A tyrosine sits amid the helical binding site of the target, a YecA family protein from Cellvibrionales, with nonpolar side chains nearby and many acidic ones around them. The binder is a 63-residue minibinder.

Target sequence: MRVNFSELQSFVYELGAQVSPSAFHGFVSGRVTCDPLSIDRLQEVSKKWLALSQDWTSEHEDQFTRFILSVLKNIEDPDFIFIPILPEEGIPLSERLNALGEWCGNYVSGFAEGLRKDFRLTDDASEALEDLSSIAKISLEFDENGERDYVELIEYIRVAVQLIYADLNSTTKRLH

Starting binder: MSEEDEGLSPEERRKRALERFFRPERKGEAEKELEEMAGHPFKNFSDLRKYFRRVFLGEEDEE

In silico complex, binder last:
């Protein structure tokens, strides 16, 4: 089952978290890129990141498991179907661009949290990560090209993520 | 492990994995969309990155 923005929003809301779905998806995506973690370990990391102390119900644990498996499946997919979870097309562009920046910043943060001190990225992967950080830190302005720019940003981010993932997992043959 | 990767150094395996995104037979949907929007192919990630940073971050080409 694909996880969309609305489903993730309901999940974080029910948990009482004060984060956007895009920020959470960015964090998890960055964290799982660096090294494999068990679902239970990712749940612990996510609870801390969400600043939650309450126990999750079995229903919340199942929702989280489906979310994580979706992220892993998409990021490993040979057709490169991974895409940031972002607000729907009908949402104003300024809000979509803000969510995109949040996604990028939290991807970088999640990645940094998982990266081993003794691992050195390739130049391409390091530069891709730097670009994601830059997108998160600048204010993108609208003009008549704003919708096209938004699409181009998303596609660049998809390439960057897949390239970073490949750097950390370069010897693994993909399975179909 | 792939037979193609046997005998390659770790650094060479990583470089090969990263370059596959721009081989014609291996390009994914995102790379193809970016080439269509730019109006030209990209040879490698460095080439794409220079385009992206010039267009969206206002940077002049630097090495």
């Amino acid at each position: 089952m694909r996880v969309n923005f609305s489903e993730l929003q309901s999940f974080v809301y029910e948990l009482g978290a004060q984060v956007s779905p895009s920020a959470f998806h960015g964090f998890v995506s960055g964290r799982v890129t660096c090294d494999p973690l068990s679902i239970d370990r990712l749940q612990e990391v996510s609870k801390k990141w969400l600043a939650l102390s309450q126990d999750w119900t079995s229903e919340h644990e199942d929702q989280f498991t489906r979310f994580i498996l979706s992220v892993l499946k998409n990021i490993e997919d040979p057709d490169f179907i991974f895409i940031p979870i972002l607000p729907e097309e009908g949402i104003p562009l300024s809000e979509r661009l803000n969510a995109l920046g949040e996604w990028c910043g939290n991807y970088v943060s999640g990645f940094a949290e998982g990266l081993r001190k003794d691992f050195r990225l390739t130049d391409d992967a390091s530069e891709a990560l730097e670009d994601l950080s830059s997108i998160a830190k600048i204010s993108l302005e609208f003009d008549e090209n704003g919708e096209r720019d938004y699409v181009e940003l998303i596609e660049y981010i998809r390439v960057a993520v897949q390239l970073i993932y490949a750097d950390l997992n370069s010897t693994t043959k993909r399975l179909h | 492990m792939s037979e193609e990767d046997e005998g390659l150094s770790p650094e060479e395996r990583r470089k090969r994995a990263l370059e596959r995104f721009f081989r014609p037979e291996r390009k994914g949907e995102a790379e193809k969309e970016l080439e269509e929007m730019a109006g030209h192919p990209f040879k490698n990630f460095s080439d794409l990155r220079k385009y992206f940073r010039r267009v969206f971050l206002g940077e002049e080409d630097e090495e």

Every structure and binding change here is computed by a model that judges predicted interfaces; none is measured. Each candidate is compared with the parent sequence, the best design so far. Residues numbered above 63 belong to the target, and all others to the binder.

## Candidate 1

In the binder's third helix, Tyr51 hydrogen-bonds to the target's Glu152, and Phe56 packs against Asp149, Glu152 and Leu153. What do Tyr51Trp and Phe56Val do?

Prediction: Binding is expected to suffer greatly, and no reliable pose emerges. Losing the hydroxyl, shrinking the phenylalanine, or both could be responsible.

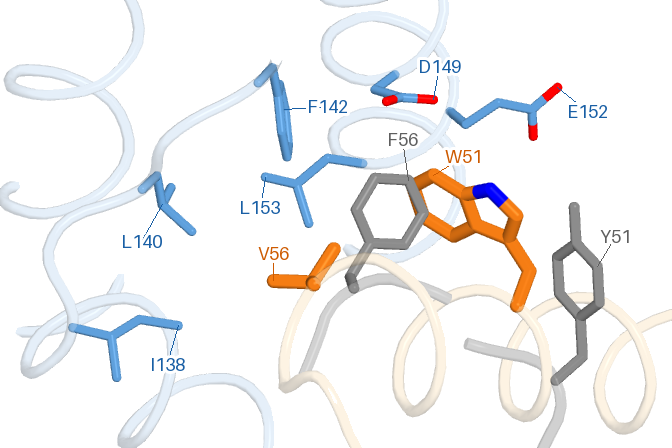
Tyr51Trp and Phe56Val near Asp149, Glu152 and Leu153, with old side chains gray, new ones orange and target residues blue. Only one of the repeated predictions is pictured each time, with dashes for its possible hydrogen bonds; the text follows the consensus of the predictions, so the two can differ.

## Candidate 2

In the first helix, Arg13 grazes Ser170 and Thr171, while Phe21 rests on Gln162, Leu163 and Ala166. How do Arg13Tyr and Phe21Ser fare?

Prediction: The pair is expected to hurt, leaving the binder's placement uncertain. Serine probably cannot cover the ring's largely nonpolar patch, though Arg13Tyr may contribute.

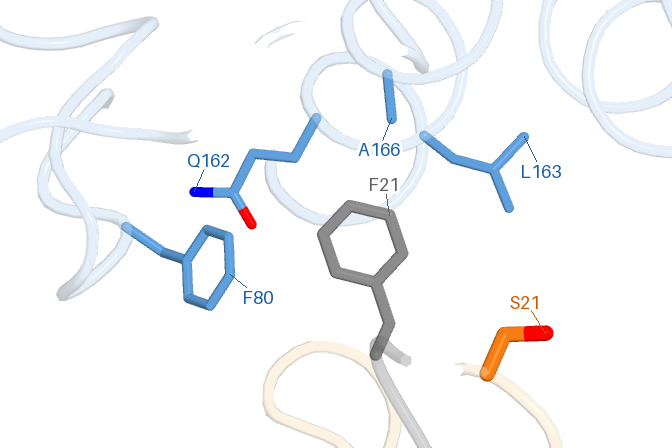
Phe21Ser laid onto the parent's pose, beside Gln162, Leu163 and Ala166.

## Candidate 3

Gly28, in a loop, has no lasting target contact. Met37, in the second helix, packs against Arg148, Val151 and Glu152, and its backbone hydrogen-bonds to Arg148. What follows from Gly28Leu and Met37His?

Prediction: Predicted binding is sharply reduced, with no dependable pose. Histidine may fit less well than flexible methionine, or leucine may disturb the loop.

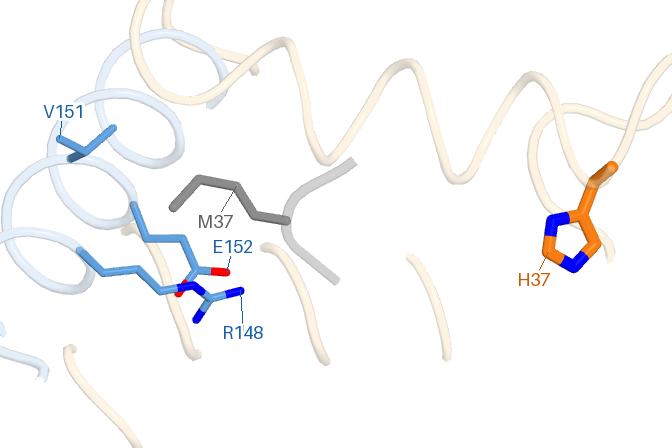
Met37His laid onto the parent's pose, beside Arg148, Val151 and Glu152.

## Candidate 4

What happens when the same loop glycine is replaced alone, as Gly28Ser?

Prediction: Predicted binding is improved, and this becomes the parent sequence. Ser28 only brushes Asp79 and Gln162, while the binder's Glu31 eases off Val159. These contacts explain little; serine may steady the loop.

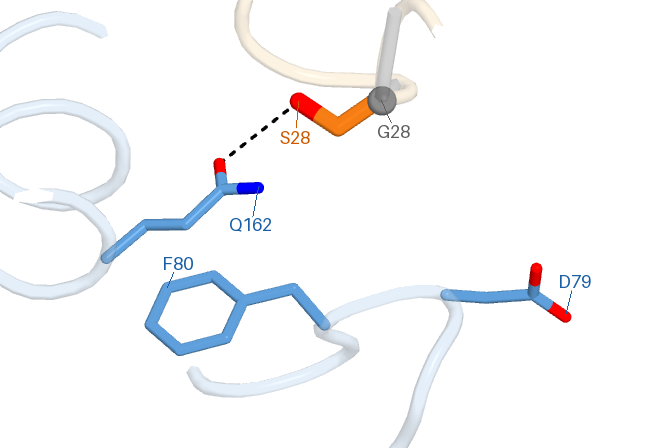
Gly28Ser near Asp79, Phe80 and Gln162.

## Candidate 5

Phe21 covers Gln162, Leu163 and Ala166, and Ala38 in the second helix just reaches Glu152. What is the effect of Phe21Thr with Ala38Arg?

Prediction: They are expected to hurt badly, and the model finds no trustworthy pose. Again a small polar residue replaces the ring, suggesting that this patch needs nonpolar bulk, but the arginine could also be at fault.

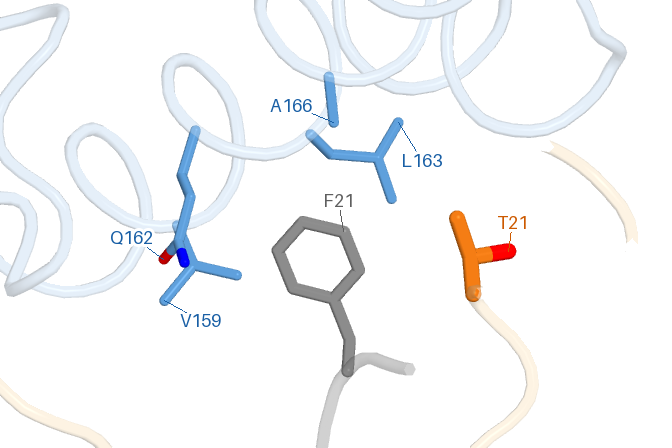
Phe21Thr laid onto the parent's pose, beside Val159, Gln162, Leu163 and Ala166.

## Candidate 6

In the second helix, Glu31 skims Val159 and Glu33 lies against Glu155. How does the binder respond to Glu31Met and Glu33Lys?

Prediction: The pair is expected to help, and both are carried forward. Met31 packs on Val159 and Lys33 on Glu155. Nonpolar packing and relief of acid-to-acid repulsion are both plausible causes, and cannot be separated here.

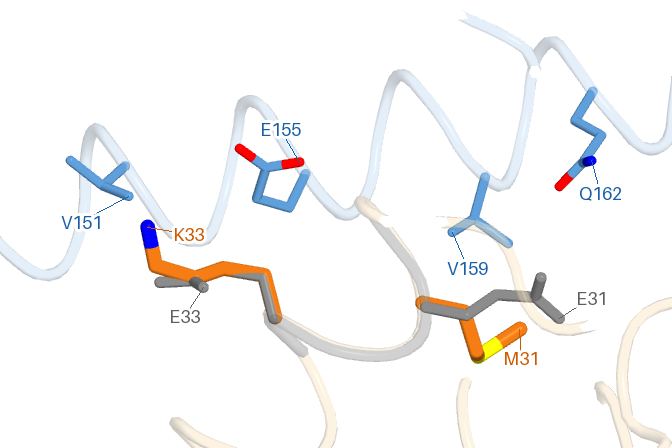
Glu31Met and Glu33Lys near Glu155 and Val159.

## Candidate 7

The loop residue Glu25 makes no regular contact with the target. Does Glu25Gln matter?

Prediction: Predicted binding is essentially unchanged, so the parent stays. Gln25 also keeps clear of the target, presumably too far away for the lost charge to count.

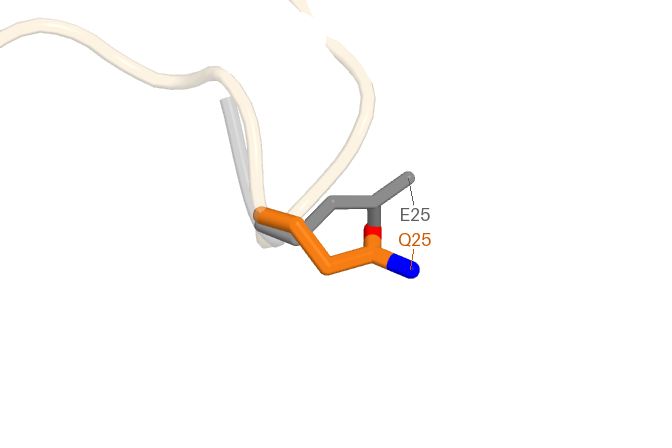
Glu25Gln, with no target residue close enough to draw.

## Candidate 8

Phe56 sits against Asp149, Glu152 and Leu153. What does adding a hydroxyl through Phe56Tyr do?

Prediction: Predicted binding is reduced. Tyr56 keeps that packing and hydrogen-bonds to both acids, while the binder's Leu34 loses Glu152. The new bonds may not repay the cost of stripping water from these polar groups.

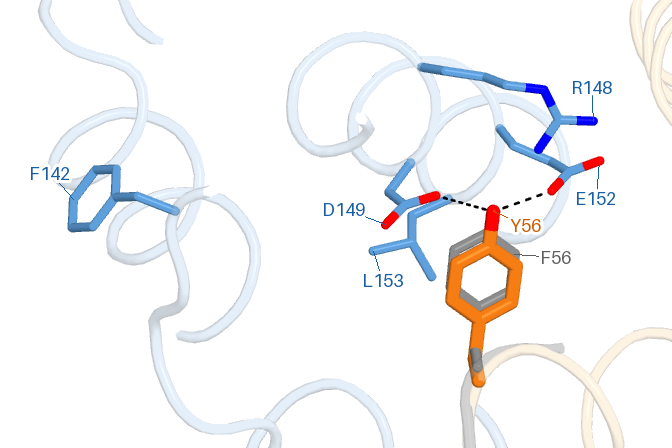
Phe56Tyr beside Asp149, Glu152 and Leu153.

## Candidate 9

Arg14, in the first helix, packs on Phe119 and Thr122, hydrogen-bonds to the backbone of Arg120 and Asp167, and forms a salt bridge with Asp167. Phe52, in the third, contacts Asp131, Ile135, Leu153 and Tyr156. What comes of Arg14Gln and Phe52Val?

Prediction: A large loss of binding is expected. Gln14 still hydrogen-bonds to Asp167 but gives up the salt bridge, Phe119 and Arg120. Val52 reaches only Tyr156, and neighboring binder residues lose packing. Either change could account for the drop.

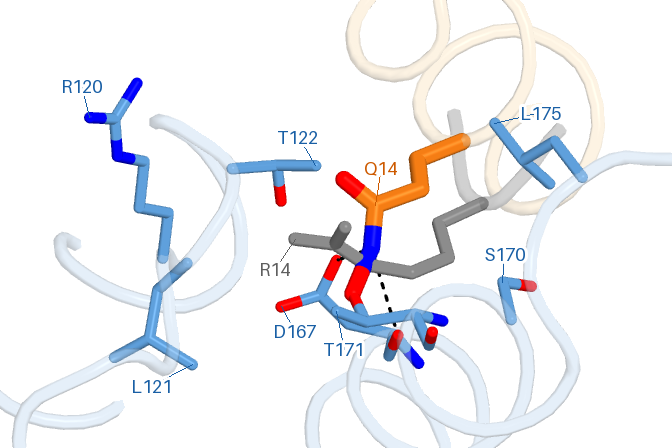
Arg14Gln near Arg120, Thr122, Asp167 and Thr171.

## Candidate 10

Lys33 lies against Glu155. Arg49, in the third helix, packs on Glu127 and forms salt bridges with Glu130 and Asp131. Where do Lys33Arg and Arg49His lead?

Prediction: Predicted binding is about the same, and neither is kept. Arg33 gains a salt bridge to Glu155 but approaches the like-charged Arg158. His49 trades its salt bridges for a hydrogen bond to Asp131, and the binder's Arg53 loses its bridge to that acid. Gains and losses may cancel.

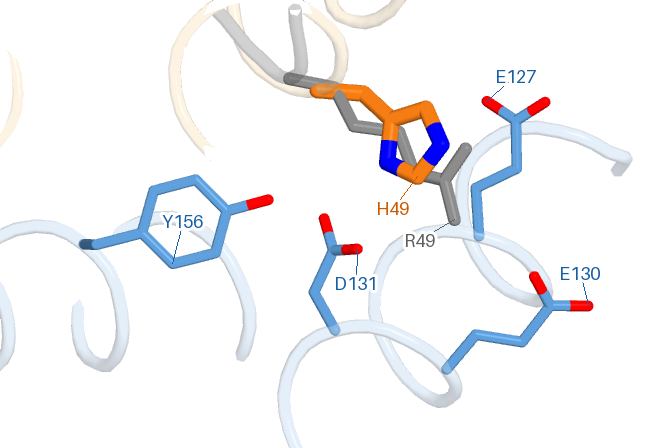
Arg49His near Glu127, Glu130 and Asp131.

## Candidate 11

Phe45, in the third helix, spans Asp124, Glu127, Ala128, Leu163 and the site's tyrosine, Tyr156. What does Phe45Leu do?

Prediction: This single replacement is expected to hurt severely. Leu45 retains only Asp124 and Leu163, and the first helix loses some packing too. Leucine is nonpolar but apparently too small to span this patch.

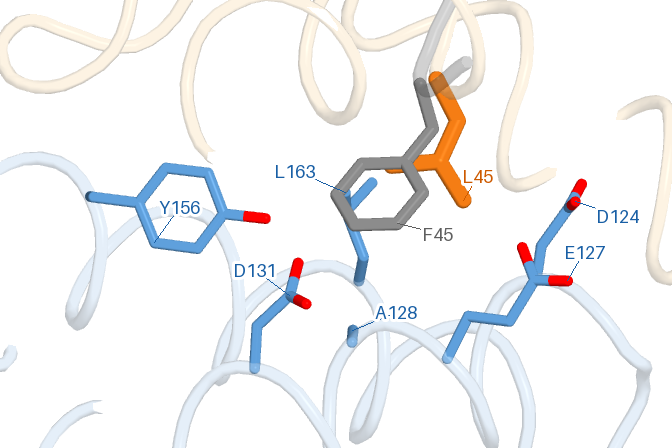
Phe45Leu among Asp124, Ala128, Tyr156 and Leu163.

## Candidate 12

Arg49 pairs with Glu130 and Asp131, while Phe52 lies on Asp131, Ile135, Leu153 and Tyr156. How do Arg49Lys and Phe52Trp compare with the parent?

Prediction: Predicted binding is greatly reduced. Lys49 pairs with Glu127 instead, and Trp52 keeps the phenylalanine's partners. Since a candidate lacking Arg49's bridges held level earlier, a poor fit of the larger ring is a reasonable but unproven explanation.

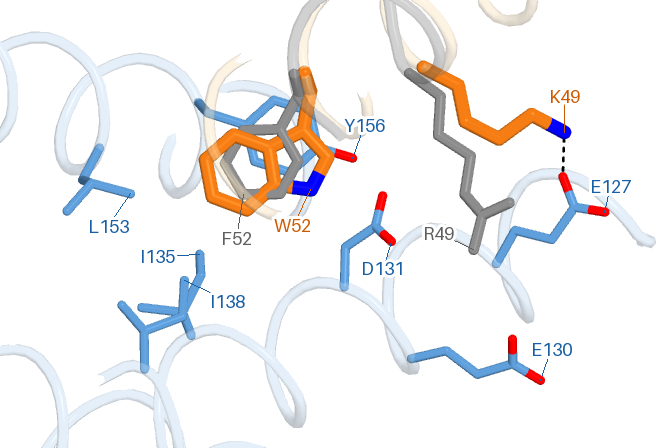
Arg49Lys and Phe52Trp near Glu127, Asp131, Ile135, Leu153 and Tyr156.

## Candidate 13

Glu29, at the start of the second helix, has no consistent target contact. Leu57, in the third, packs against Ser134 and Ile138. What do Glu29Pro and Leu57Phe bring?

Prediction: Predicted binding is improved, and both join the parent sequence. Pro29 packs on Asp79, Phe57 keeps the leucine's partners, and the binder's Arg53 gains a hydrogen bond to Ser134. Proline often suits a helix start, and the ring may cover Ile138 better; either could supply the gain.

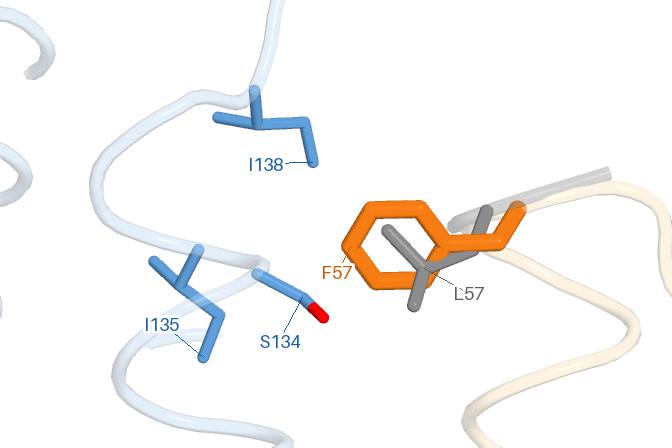
Leu57Phe beside Ser134, Ile135 and Ile138.

## Candidate 14

Ser28 lightly touches Asp79, Phe80 and Gln162, and Phe45 still stretches from Asp124 to Tyr156 and Leu163. What is the result of Ser28Asp with Phe45Tyr?

Prediction: Together they are expected to hurt. Asp28 stays peripheral, while Tyr45 hydrogen-bonds to Tyr156 and the Ala128 backbone but loses Glu127. Burying a hydroxyl may be costly, as may adding an acid near an acidic target.

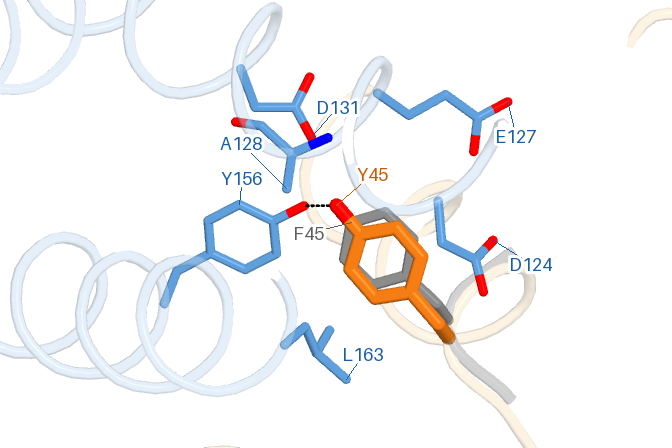
Phe45Tyr among Asp124, Ala128, Tyr156 and Leu163.

## Candidate 15

Phe45 has the same partners in the parent that now carries Pro29 and Phe57. How does Phe45Leu fare here?

Prediction: Predicted binding is again reduced, though less steeply. Leu45 once more misses Glu127, Ala128 and Tyr156, and the binder's Leu48 slips off Val159. The repeat supports a need for the ring's reach.

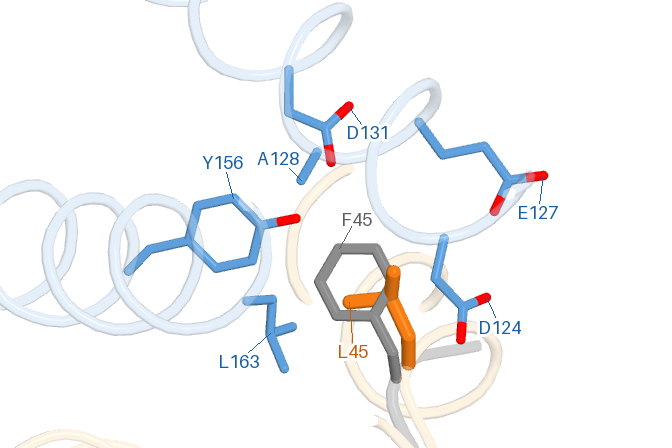
Phe45Leu near Glu127, Ala128, Tyr156 and Leu163.

## Candidate 16

Leu34, in the second helix, packs on Glu155, Tyr156 and Val159, and Phe56 on Ile138, Asp149, Glu152 and Leu153. What happens with Leu34Gln and Phe56Ile?

Prediction: Predicted binding falls steeply. The binder shifts, with Gln34 resting only on Glu152 and Ile56 on Asp149 and Leu153. Both replacements remove nonpolar cover, which probably unsettles the fit.

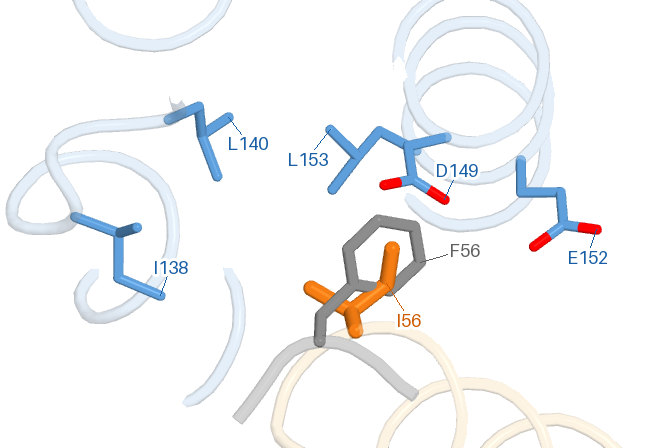
Phe56Ile near Ile138, Asp149, Glu152 and Leu153.

## Candidate 17

Arg49 still engages Glu127, Glu130 and Asp131, and Phe52 still covers Ile135, Leu153 and Tyr156. What do Arg49Ala and Phe52Leu do?

Prediction: The pair is expected to hurt greatly, and no convincing pose is found. Alanine cannot form salt bridges and leucine may underfill the ring's space, but their shares are unknown.

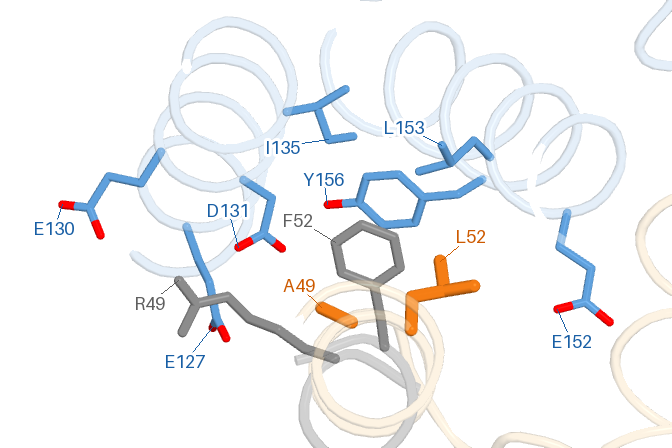
Arg49Ala and Phe52Leu near Glu130, Asp131, Ile135, Leu153 and Tyr156.

## What the target wants

The best design is candidate 13, carrying Gly28Ser, Glu29Pro, Glu31Met, Glu33Lys and Leu57Phe. Its predicted binding is far better than the starting binder's, and its interface is modelled with confidence.

Final binder: MSEEDEGLSPEERRKRALERFFRPERKSPAMKKLEEMAGHPFKNFSDLRKYFRRVFFGEEDEE

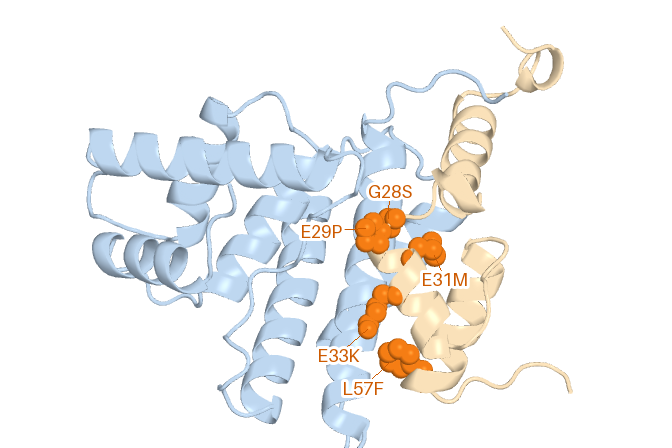
The final complex, with the target pale blue, the binder pale orange and side chains that differ from the start as orange spheres.

The predictions favor a nonpolar core around the target's Tyr156, supplied by the binder's Leu34, Phe45, Leu48 and Phe52. Phe56 extends it over Leu153, Leu18 and Phe21 cover Leu163 and Ala166, and Met37 covers Val151. Phenylalanine is preferred at 45 and 56, where single replacements test it, and probably at 21 and 52, where only paired replacements do.

Around that core, the favored design meets target acids with basic side chains: Arg14 at Asp167, Lys33 at Glu155, and Arg49 and Arg53 at Asp131, although position 49 may tolerate histidine. The predicted gains come at the edges, from serine at 28, methionine at 31 together with lysine at 33, and proline at 29 together with phenylalanine at 57.

The predictions argue against shrinking the core rings, enlarging Phe52, or adding a hydroxyl at 56 and probably 45, even when it makes new hydrogen bonds.